# A nanobody against the sulfur carrier subunit of molybdopterin synthase

The target is the molybdopterin synthase sulfur carrier subunit from Pseudomonadota: MTSAAEPSTAAVTVLFFARLREELPQPRLHWPWSEAGTVNELRRDIAAQGNDWAALTEDLLVAVNQEMAGPEQTVKPGDEVAFFPPVTGG

The starting binder is a nanobody of 113 residues: DVQLVESGGGLVQPGGSLRLSCAASESLSSLGDMAWYRQGPGEQRELVAVIASDGITYYADSVKGRFTISRDNAKNMVYLLMSNLRPEDTAVYYCNRLDAEPWGQGTQVTVSS

Computed backbone of the complex, before any changes:
């Protein structure tokens, strides 16, 4: 039994860079996230809001806690997740 | 048009170090977030490191702890300090903004014994 965290406050910080920062309604989110999941699950959950958020279904680059990661990377409550546009020309 | 010129590459032995430089034709403050990318033989270009306009950095897992990205706004320079180099770091390295073209010619880094 930990005394540090409660389920209702568990969340991840989500950041958007470059054109994503300009195109999406918010440059950052505090998103409910009560248990570990994958980057893909997180972005689909956010994309489910619809409209502009559907951009998160694109082939974006992602970092978890300042380290670039793949779509199956584990994301835990308290993590920071950053999304970047895909590599051009690549 | 923005021009970015990469330099500092070369042939180095495993475990060695190199410092790459990127000279920008415009103010770094106006360009915003900057990044280093690399493309190995027969591979897709990949993001290596990001330095945001506020100085926060992001690194590919394969280079974290070995590479350091930095920027000097006064000199209009972005740097990539590479240490403990491995053969798999062999690539042409490119500097650019996160969502932009065109690409420069890059600078070749070859890590070989």
């Amino acid at each position: 039994m930990t005394s540090a965290a409660e389920p209702s406050t568990a969340a991840v910080t989500v950041l958007f860079f470059a054109r994503l920062r300009e195109e999406l309604p918010q440059p950052r989110l505090h998103w409910p996230w009560s248990e570990a999941g994958t980057v893909n699950e997180l972005r689909r959950d956010i994309a489910a809001q619809g409209n502009d958020w559907a951009a998160l279904t694109e082939d974006l680059l992602v970092a978890v806690n300042q380290e670039m990661a793949g779509p199956e990377q584990t994301v835990k409550p308290g993590d920071e997740v950053a999304f970047f546009p895909p590599v051009t020309g690549g | 048009d923005v021009q970015l010129v990469e330099s500092g590459g070369g042939l180095v032995q495993p475990g060695g170090s190199l410092r790459l430089s990127c000279a920008a034709s415009e103010s770094l403050s106006s360009l915003g977030d900057m990044a280093w990318y690399r493309q190995g033989p027969g591979e897709q270009r990949e993001l290596v490191a990001v330095i945001a306009s506020d100085g926060i950095t992001y690194y590919a897992d394969s280079v974290k702890g070995r590479f350091t990205i930095s920027r000097d706004n006064a000199k209009n320079m972005v740097y990539l300090l590479m240490s403990n180099l491995r053969p798999e770091d062999t690539a042409v390295y490119y500097c650019n903004r996160l969502d932009a073209e065109p690409w420069g010619q890059g600078t070749q880094v070859t890590v070989s014994s």

Residues are numbered sequentially along each chain, so binder positions do not follow a standard antibody scheme. All structures and binding outcomes here come from computation, and none has been measured.

The site centers on a hydrophobic patch around target F17, A63, M68, A82 and F84. Charged target residues border it: R19 and R21 in a helix, and E67 in a loop. The target's tail, including P85, V87 and T88, extends the surface.

The starting binder covers the patch with V50 and Y58 from CDR2, its second binding loop, and L98 from CDR3. In CDR1, binder D33 forms a salt bridge with target R21. The framework also takes part: binder Y37 and R45 meet target V87, binder L47 meets target L61 and M68, and binder K64 pairs with target E67. Each design is compared with its parent, the best design up to that point.

## CDR2 and the hydrophobic patch

The first design makes Y58→M in the binder, replacing a tyrosine that lies against target F17, A63, Q66, A82 and F84. If this substitution is made, binding is likely to be far poorer. The model cannot place the variant reliably, so there are no new contacts to read. A flexible methionine probably cannot cover the surface that a broad, rigid ring does, and Y58 stays.

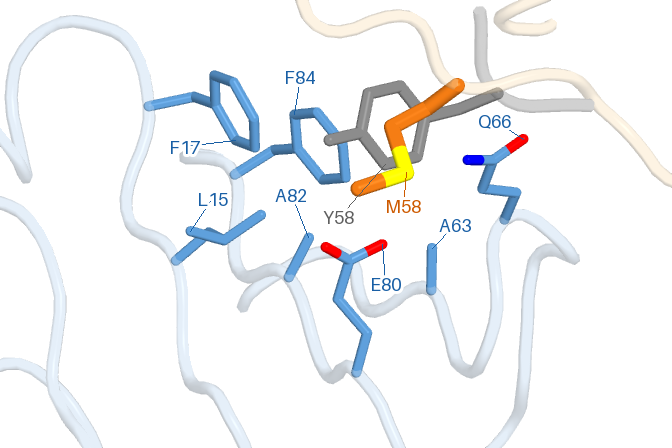
Binder Y58→M is shown with the old side chain in gray, the new one in orange, and target residues including F17, A63, Q66 and F84 in blue. These views use one predicted model apiece and draw its polar contacts as dashes; the text goes by what most predictions agree on, which may be fewer bonds.

D33→S + V50→A + E101→Y alters all three binder loops. D33 pairs with target R21, V50 rests on target F84, and E101 only grazes target T88 and G89. Per the model, the combination probably impairs recognition severely, and it is dropped. No dependable binding arrangement emerges. Losing a salt bridge and shrinking a hydrophobic side chain could both hurt, but their effects cannot be separated.

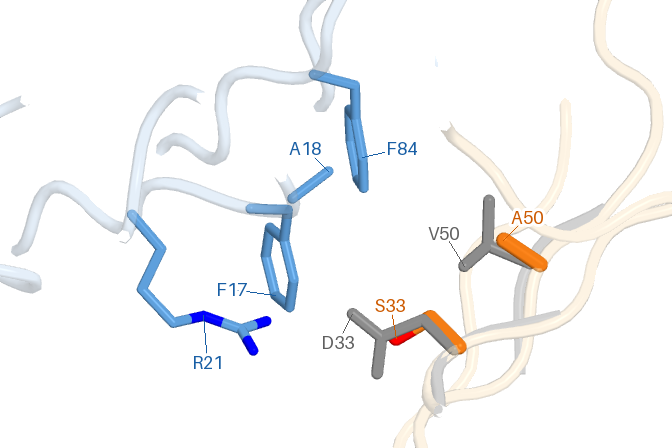
Binder D33→S + V50→A is laid onto the parent's pose beside target F17, A18, R21 and F84.

V50→T changes just the binder valine that touches target F84. The way I read the prediction, this is a large loss for binding, so the parent stands. The variant's position on the target is uncertain. Threonine has nearly the shape of valine but replaces a methyl with a hydroxyl, which suggests that this spot tolerates polarity badly.

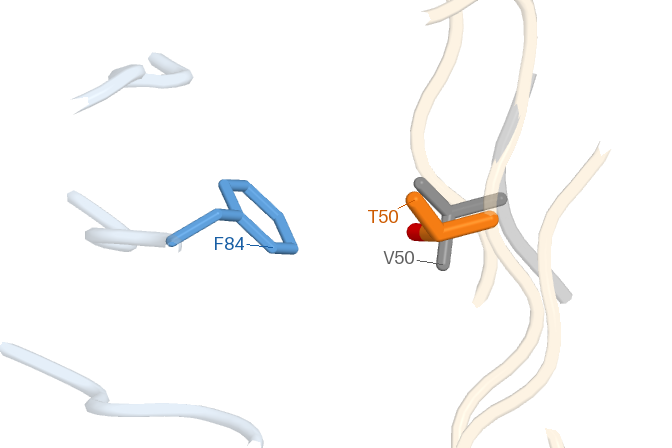
Binder V50→T is shown next to target F84.

In D33→E + Y58→L + D99→L, the outgoing binder residues contact target R21, the hydrophobic patch and target P85, respectively. With these substitutions, binding is likely to be much weaker, and none is kept. The modelled complex is too uncertain to interpret. Removing the ring at 58 is a plausible cause, as with methionine, though the longer acid at 33 and the lost charge at 99 may contribute.

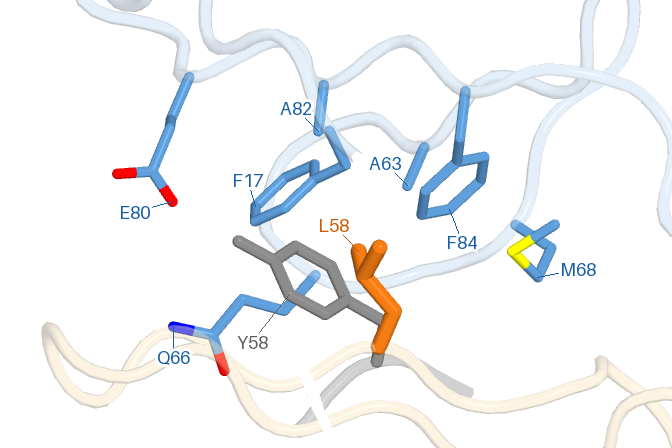
Binder Y58→L is shown among target residues including F17, A63, Q66, M68 and F84.

Y59→P replaces a CDR2 residue whose backbone hydrogen bonds to the backbones of target Q66 and M68. Per the model, it probably enhances recognition, and this design becomes the parent.

Binder P59 keeps the bond to target M68 and loses the one to Q66, consistent with proline having no amide hydrogen to donate. Binder Y58 also loses contact with target A82, binder D61 no longer packs against target E67, and binder W103 gives up its hydrogen bond to target T88. These losses do not readily explain a gain. Proline may hold the backbone in a suitable shape, or easing the like-charge contact between D61 and E67 may help.

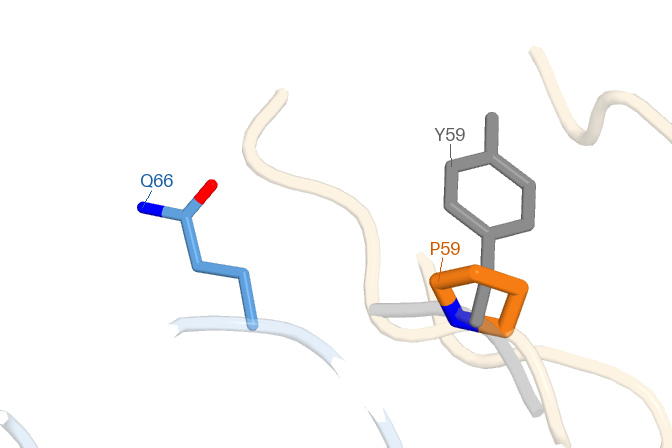
Binder Y59→P is shown beside target Q66.

## Where CDR2 and CDR3 meet target F84

L98→F enlarges a CDR3 leucine that, in this parent, touches target F17, A18 and F84. As I see it, the prediction is a loss for binding, and the design is set aside. The phenylalanine keeps target A18 and F84 but trades F17 for P85, while binder D33 gains a hydrogen bond to the backbone of target A18. The contacts give no clear reason for the decline, although the ring may fit awkwardly among this parent's side chains.

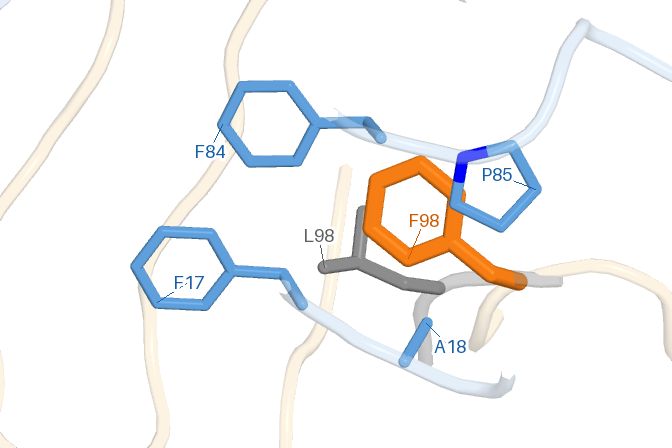
Binder L98→F is shown with target F17, A18, F84 and P85.

V50→I adds a carbon to the binder side chain resting on target F84. If it is made, binding is likely to be better, so I50 is carried forward. The isoleucine still touches F84, and binder W103 now lies against target T88. Taken with the threonine result, this suggests a nonpolar space that isoleucine fills more completely than valine.

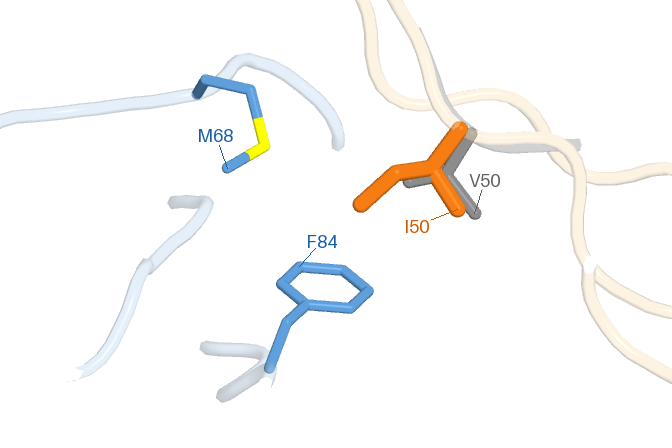
Binder V50→I is shown near target M68 and F84.

Next comes A52→T + L98→F + D99→E. In the parent, binder A52 just brushes target F17, and binder L98 touches only target A18. Binder D99 lies against target R19 and P85, forming a salt bridge with the arginine. Per the model, the set probably enhances recognition, and it becomes the new parent.

T52 now sits against target F17, F98 spans target A18, F84 and P85, and E99 keeps the aspartate's contacts while reaching target T88. Elsewhere, binder D33 gains a hydrogen bond to the backbone of target A18, and binder I50 and Y58 pick up target M68 and A82, respectively. Binder R45, L47 and W103 lose their respective contacts with target V87, L61 and T88.

Notice that L98→F was unfavorable alone in an earlier parent. Its value may depend on its surroundings, or the other substitutions may outweigh its cost, so the credit belongs to the set.

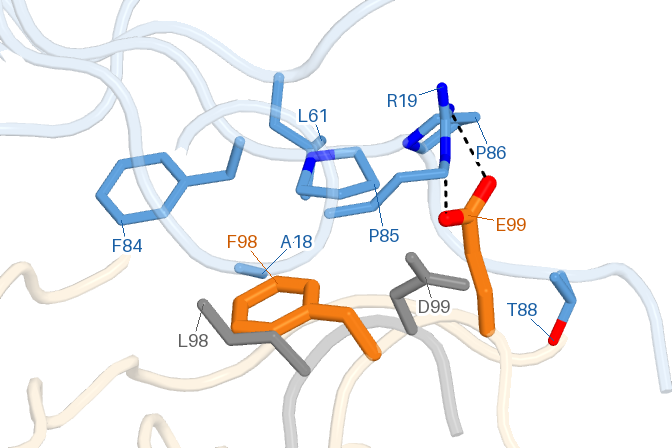
Binder L98→F + D99→E is shown with target residues including A18, R19, F84, P85 and T88.

F98→V puts a small, branched side chain in place of the binder ring that spans target A18, F84 and P85. I read this as a large predicted loss for binding, and F98 stays. Valine retains only the contact with target A18, so it is probably too short to bridge across to F84 and P85.

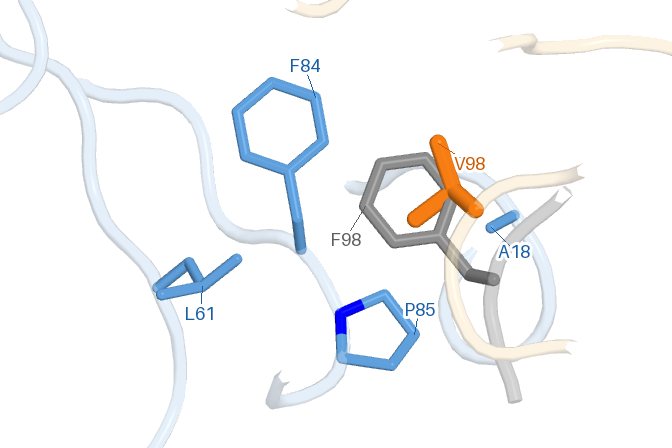
Binder F98→V is shown with target A18, L61, F84 and P85.

I50→M + Y58→N + F98→V replaces binder residues that all touch target F84 and together cover much of the patch. If these changes are made, binding is likely to be far poorer, so the parent is retained. The model finds no convincing placement. F98→V was already damaging alone, and a small, polar asparagine at 58 probably uncovers more of the patch. Methionine at 50 cannot be judged separately.

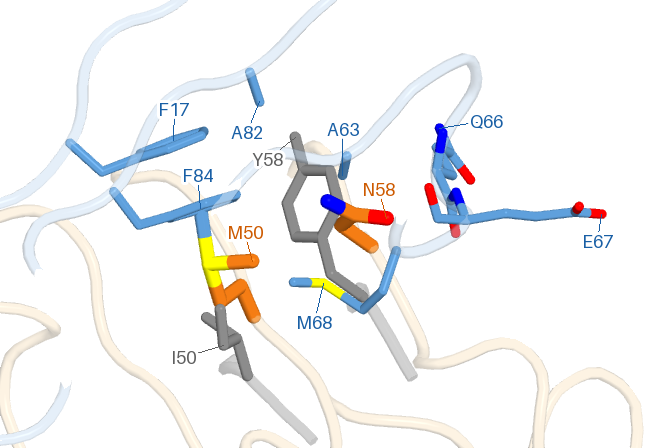
Binder I50→M + Y58→N is shown with target residues including F17, A63, Q66, M68 and F84.

T52→F + P59→Y + F98→L changes the binder threonine against target F17, the proline bonded to target M68, and the ring over target A18, F84 and P85. Per the model, this probably impairs recognition greatly, and it is discarded. No trustworthy contacts can be assigned. The design undoes the favorable proline substitution, and a bulky ring at 52 may also crowd target F17.

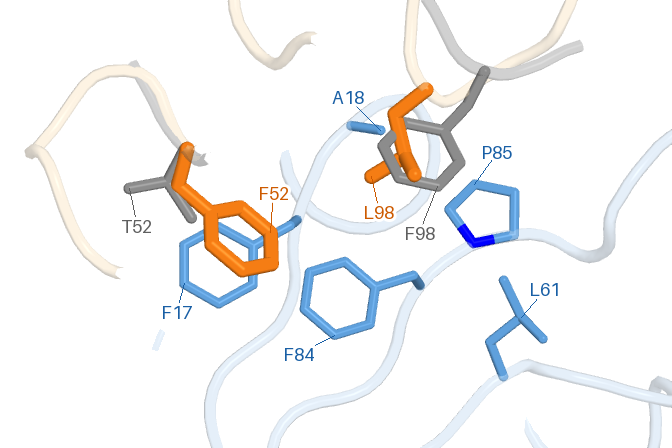
Binder T52→F + F98→L is laid onto the parent's pose beside target F17, A18, L61, F84 and P85.

## The charged rim at target R19 and R21

In I50→V + D54→N + E99→D, binder I50 starts against target M68 and F84, while binder D54 has no consistent partner. Binder E99 pairs with target R19 and touches target P85 and T88. To my eye, the prediction is a large loss for binding, and the parent stands.

V50 loses target M68, D99 keeps the salt bridge but loses target T88, and N54 still has no steady contact. Shortening the side chains at 50 and 99 may loosen the fit, though an effect of the lost charge at 54 cannot be excluded.

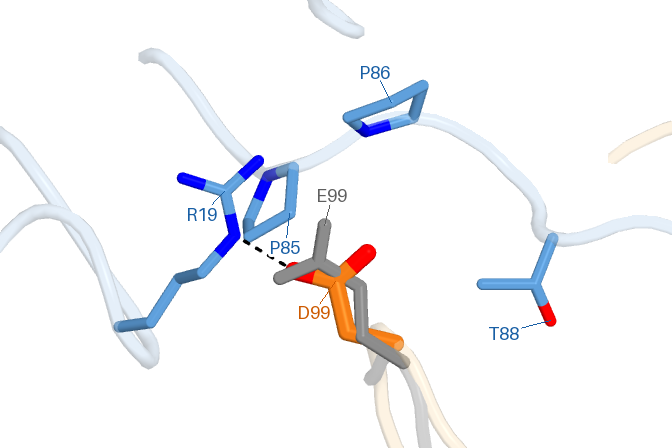
Binder E99→D is shown with target R19, P85, P86 and T88.

E99→R reverses the charge of the binder residue paired with target R19. With this substitution, binding is likely to be much poorer, so E99 is kept. The arginine makes no lasting contact with the target. Binder P59 loses its backbone bond to target M68, although binder W103 gains contact with target V87. Repulsion from R19 is the likely cause, and it may shift the binder as a whole.

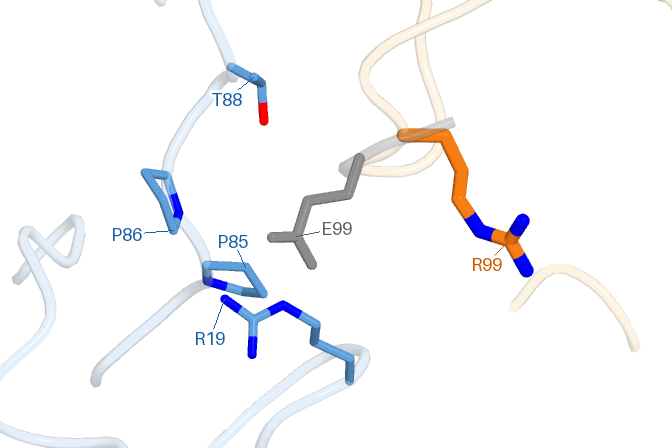
Binder E99→R is shown with target R19, P85, P86 and T88.

D33→N + P59→Y + E99→D alters the binder's partners for target R21, M68 and R19, respectively. In this parent, D33 also touches target F17 and hydrogen bonds to the backbone of target A18. Per the model, recognition probably suffers severely, and the design is dropped. Its bound arrangement is unresolved. Neutral asparagine cannot form the salt bridge to R21, but losing the proline or shortening the acid at 99 could matter as much.

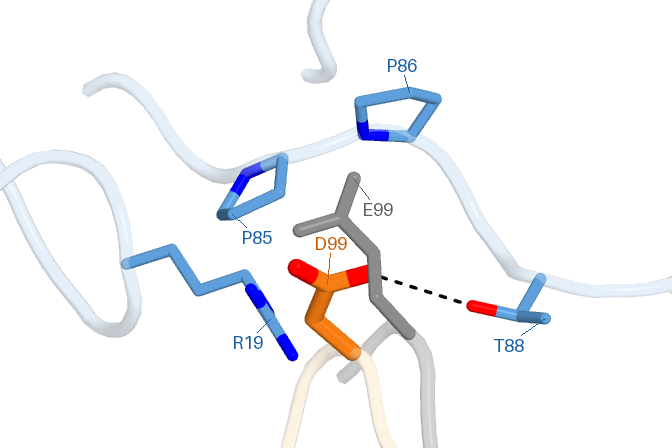
The binder's E99→D substitution is shown beside target R19, P85, P86 and T88.

## The surface around target F17 and F84

T52→F + P59→Y + F98→M again replaces the binder's contact with target F17, its backbone partner for target M68, and its ring against target A18, F84 and P85. The way I see it, this is a large computed loss for binding, and the parent is unchanged. The variant has no reliable placement. Methionine and leucine at 98 give the same kind of result here, which may implicate the shared changes at 52 and 59, although both designs also lack F98.

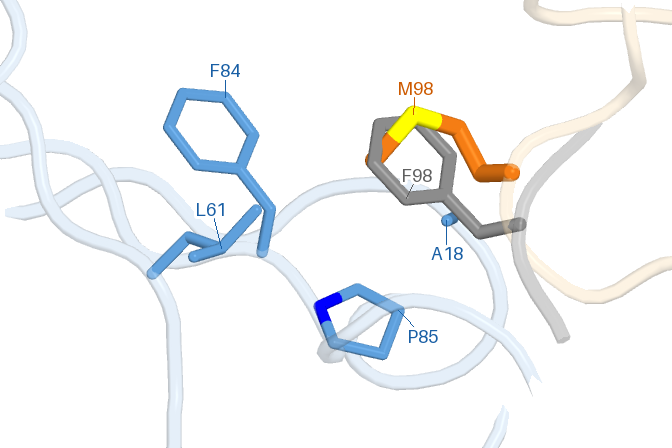
Binder F98→M is shown with target A18, L61, F84 and P85.

I50→F + Y58→I + E99→A replaces the binder isoleucine against target M68 and F84, the tyrosine across the patch, and the glutamate paired with target R19. If these substitutions are made, binding is likely to be far poorer, and they are not kept. The model settles on no clear complex. Crowding at 50, reduced coverage at 58 and the missing charge at 99 are all plausible causes.

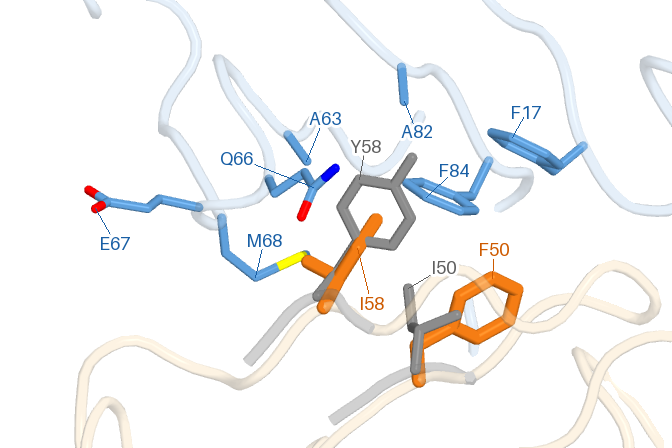
Binder I50→F + Y58→I is shown with target residues including F17, A63, Q66, M68 and F84.

## The whole interface

The best design overall carries V50→I + A52→T + Y59→P + L98→F + D99→E. It is predicted to bind far better than the starting nanobody, and its interface is modelled with confidence.

Its sequence is: DVQLVESGGGLVQPGGSLRLSCAASESLSSLGDMAWYRQGPGEQRELVAIITSDGITYPADSVKGRFTISRDNAKNMVYLLMSNLRPEDTAVYYCNRFEAEPWGQGTQVTVSS

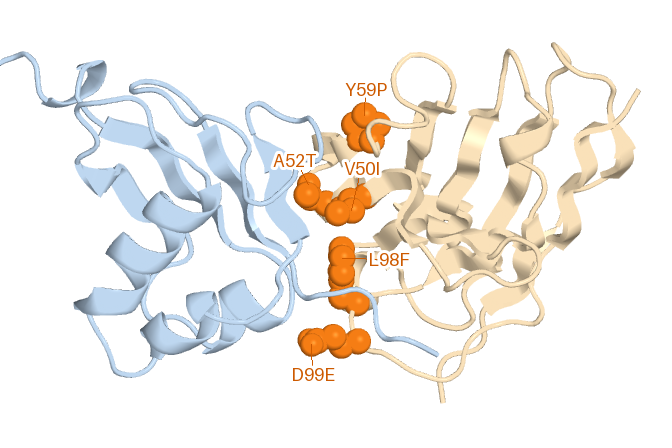
The final complex is shown with the target in pale blue, the binder in pale orange, and the side chains that differ from the start as orange spheres.

The predictions favor a binder that covers the hydrophobic patch closely. Binder position 58 favors tyrosine, since every design replacing it fares far worse. Position 50 favors nonpolar isoleucine against target M68 and F84, and position 59 favors proline, with its backbone bonded to target M68. Threonine at 52, phenylalanine at 98 and glutamate at 99 are favored as a set, reaching target F17, F84 and the tail.

At the rim, the favored design matches charges, with binder D33 against target R21, binder E99 against target R19, and binder K64 against target E67. Of these, only position 99 is tested alone, and K64 is never varied.

The clearest things to avoid, by these predictions, are a polar side chain at binder position 50, loss of the ring at 58, a short side chain at 98 and a positive charge at 99. Bulky rings at 50 or 52 and a neutral residue at 33 also look unfavorable, though that evidence comes only from combined substitutions.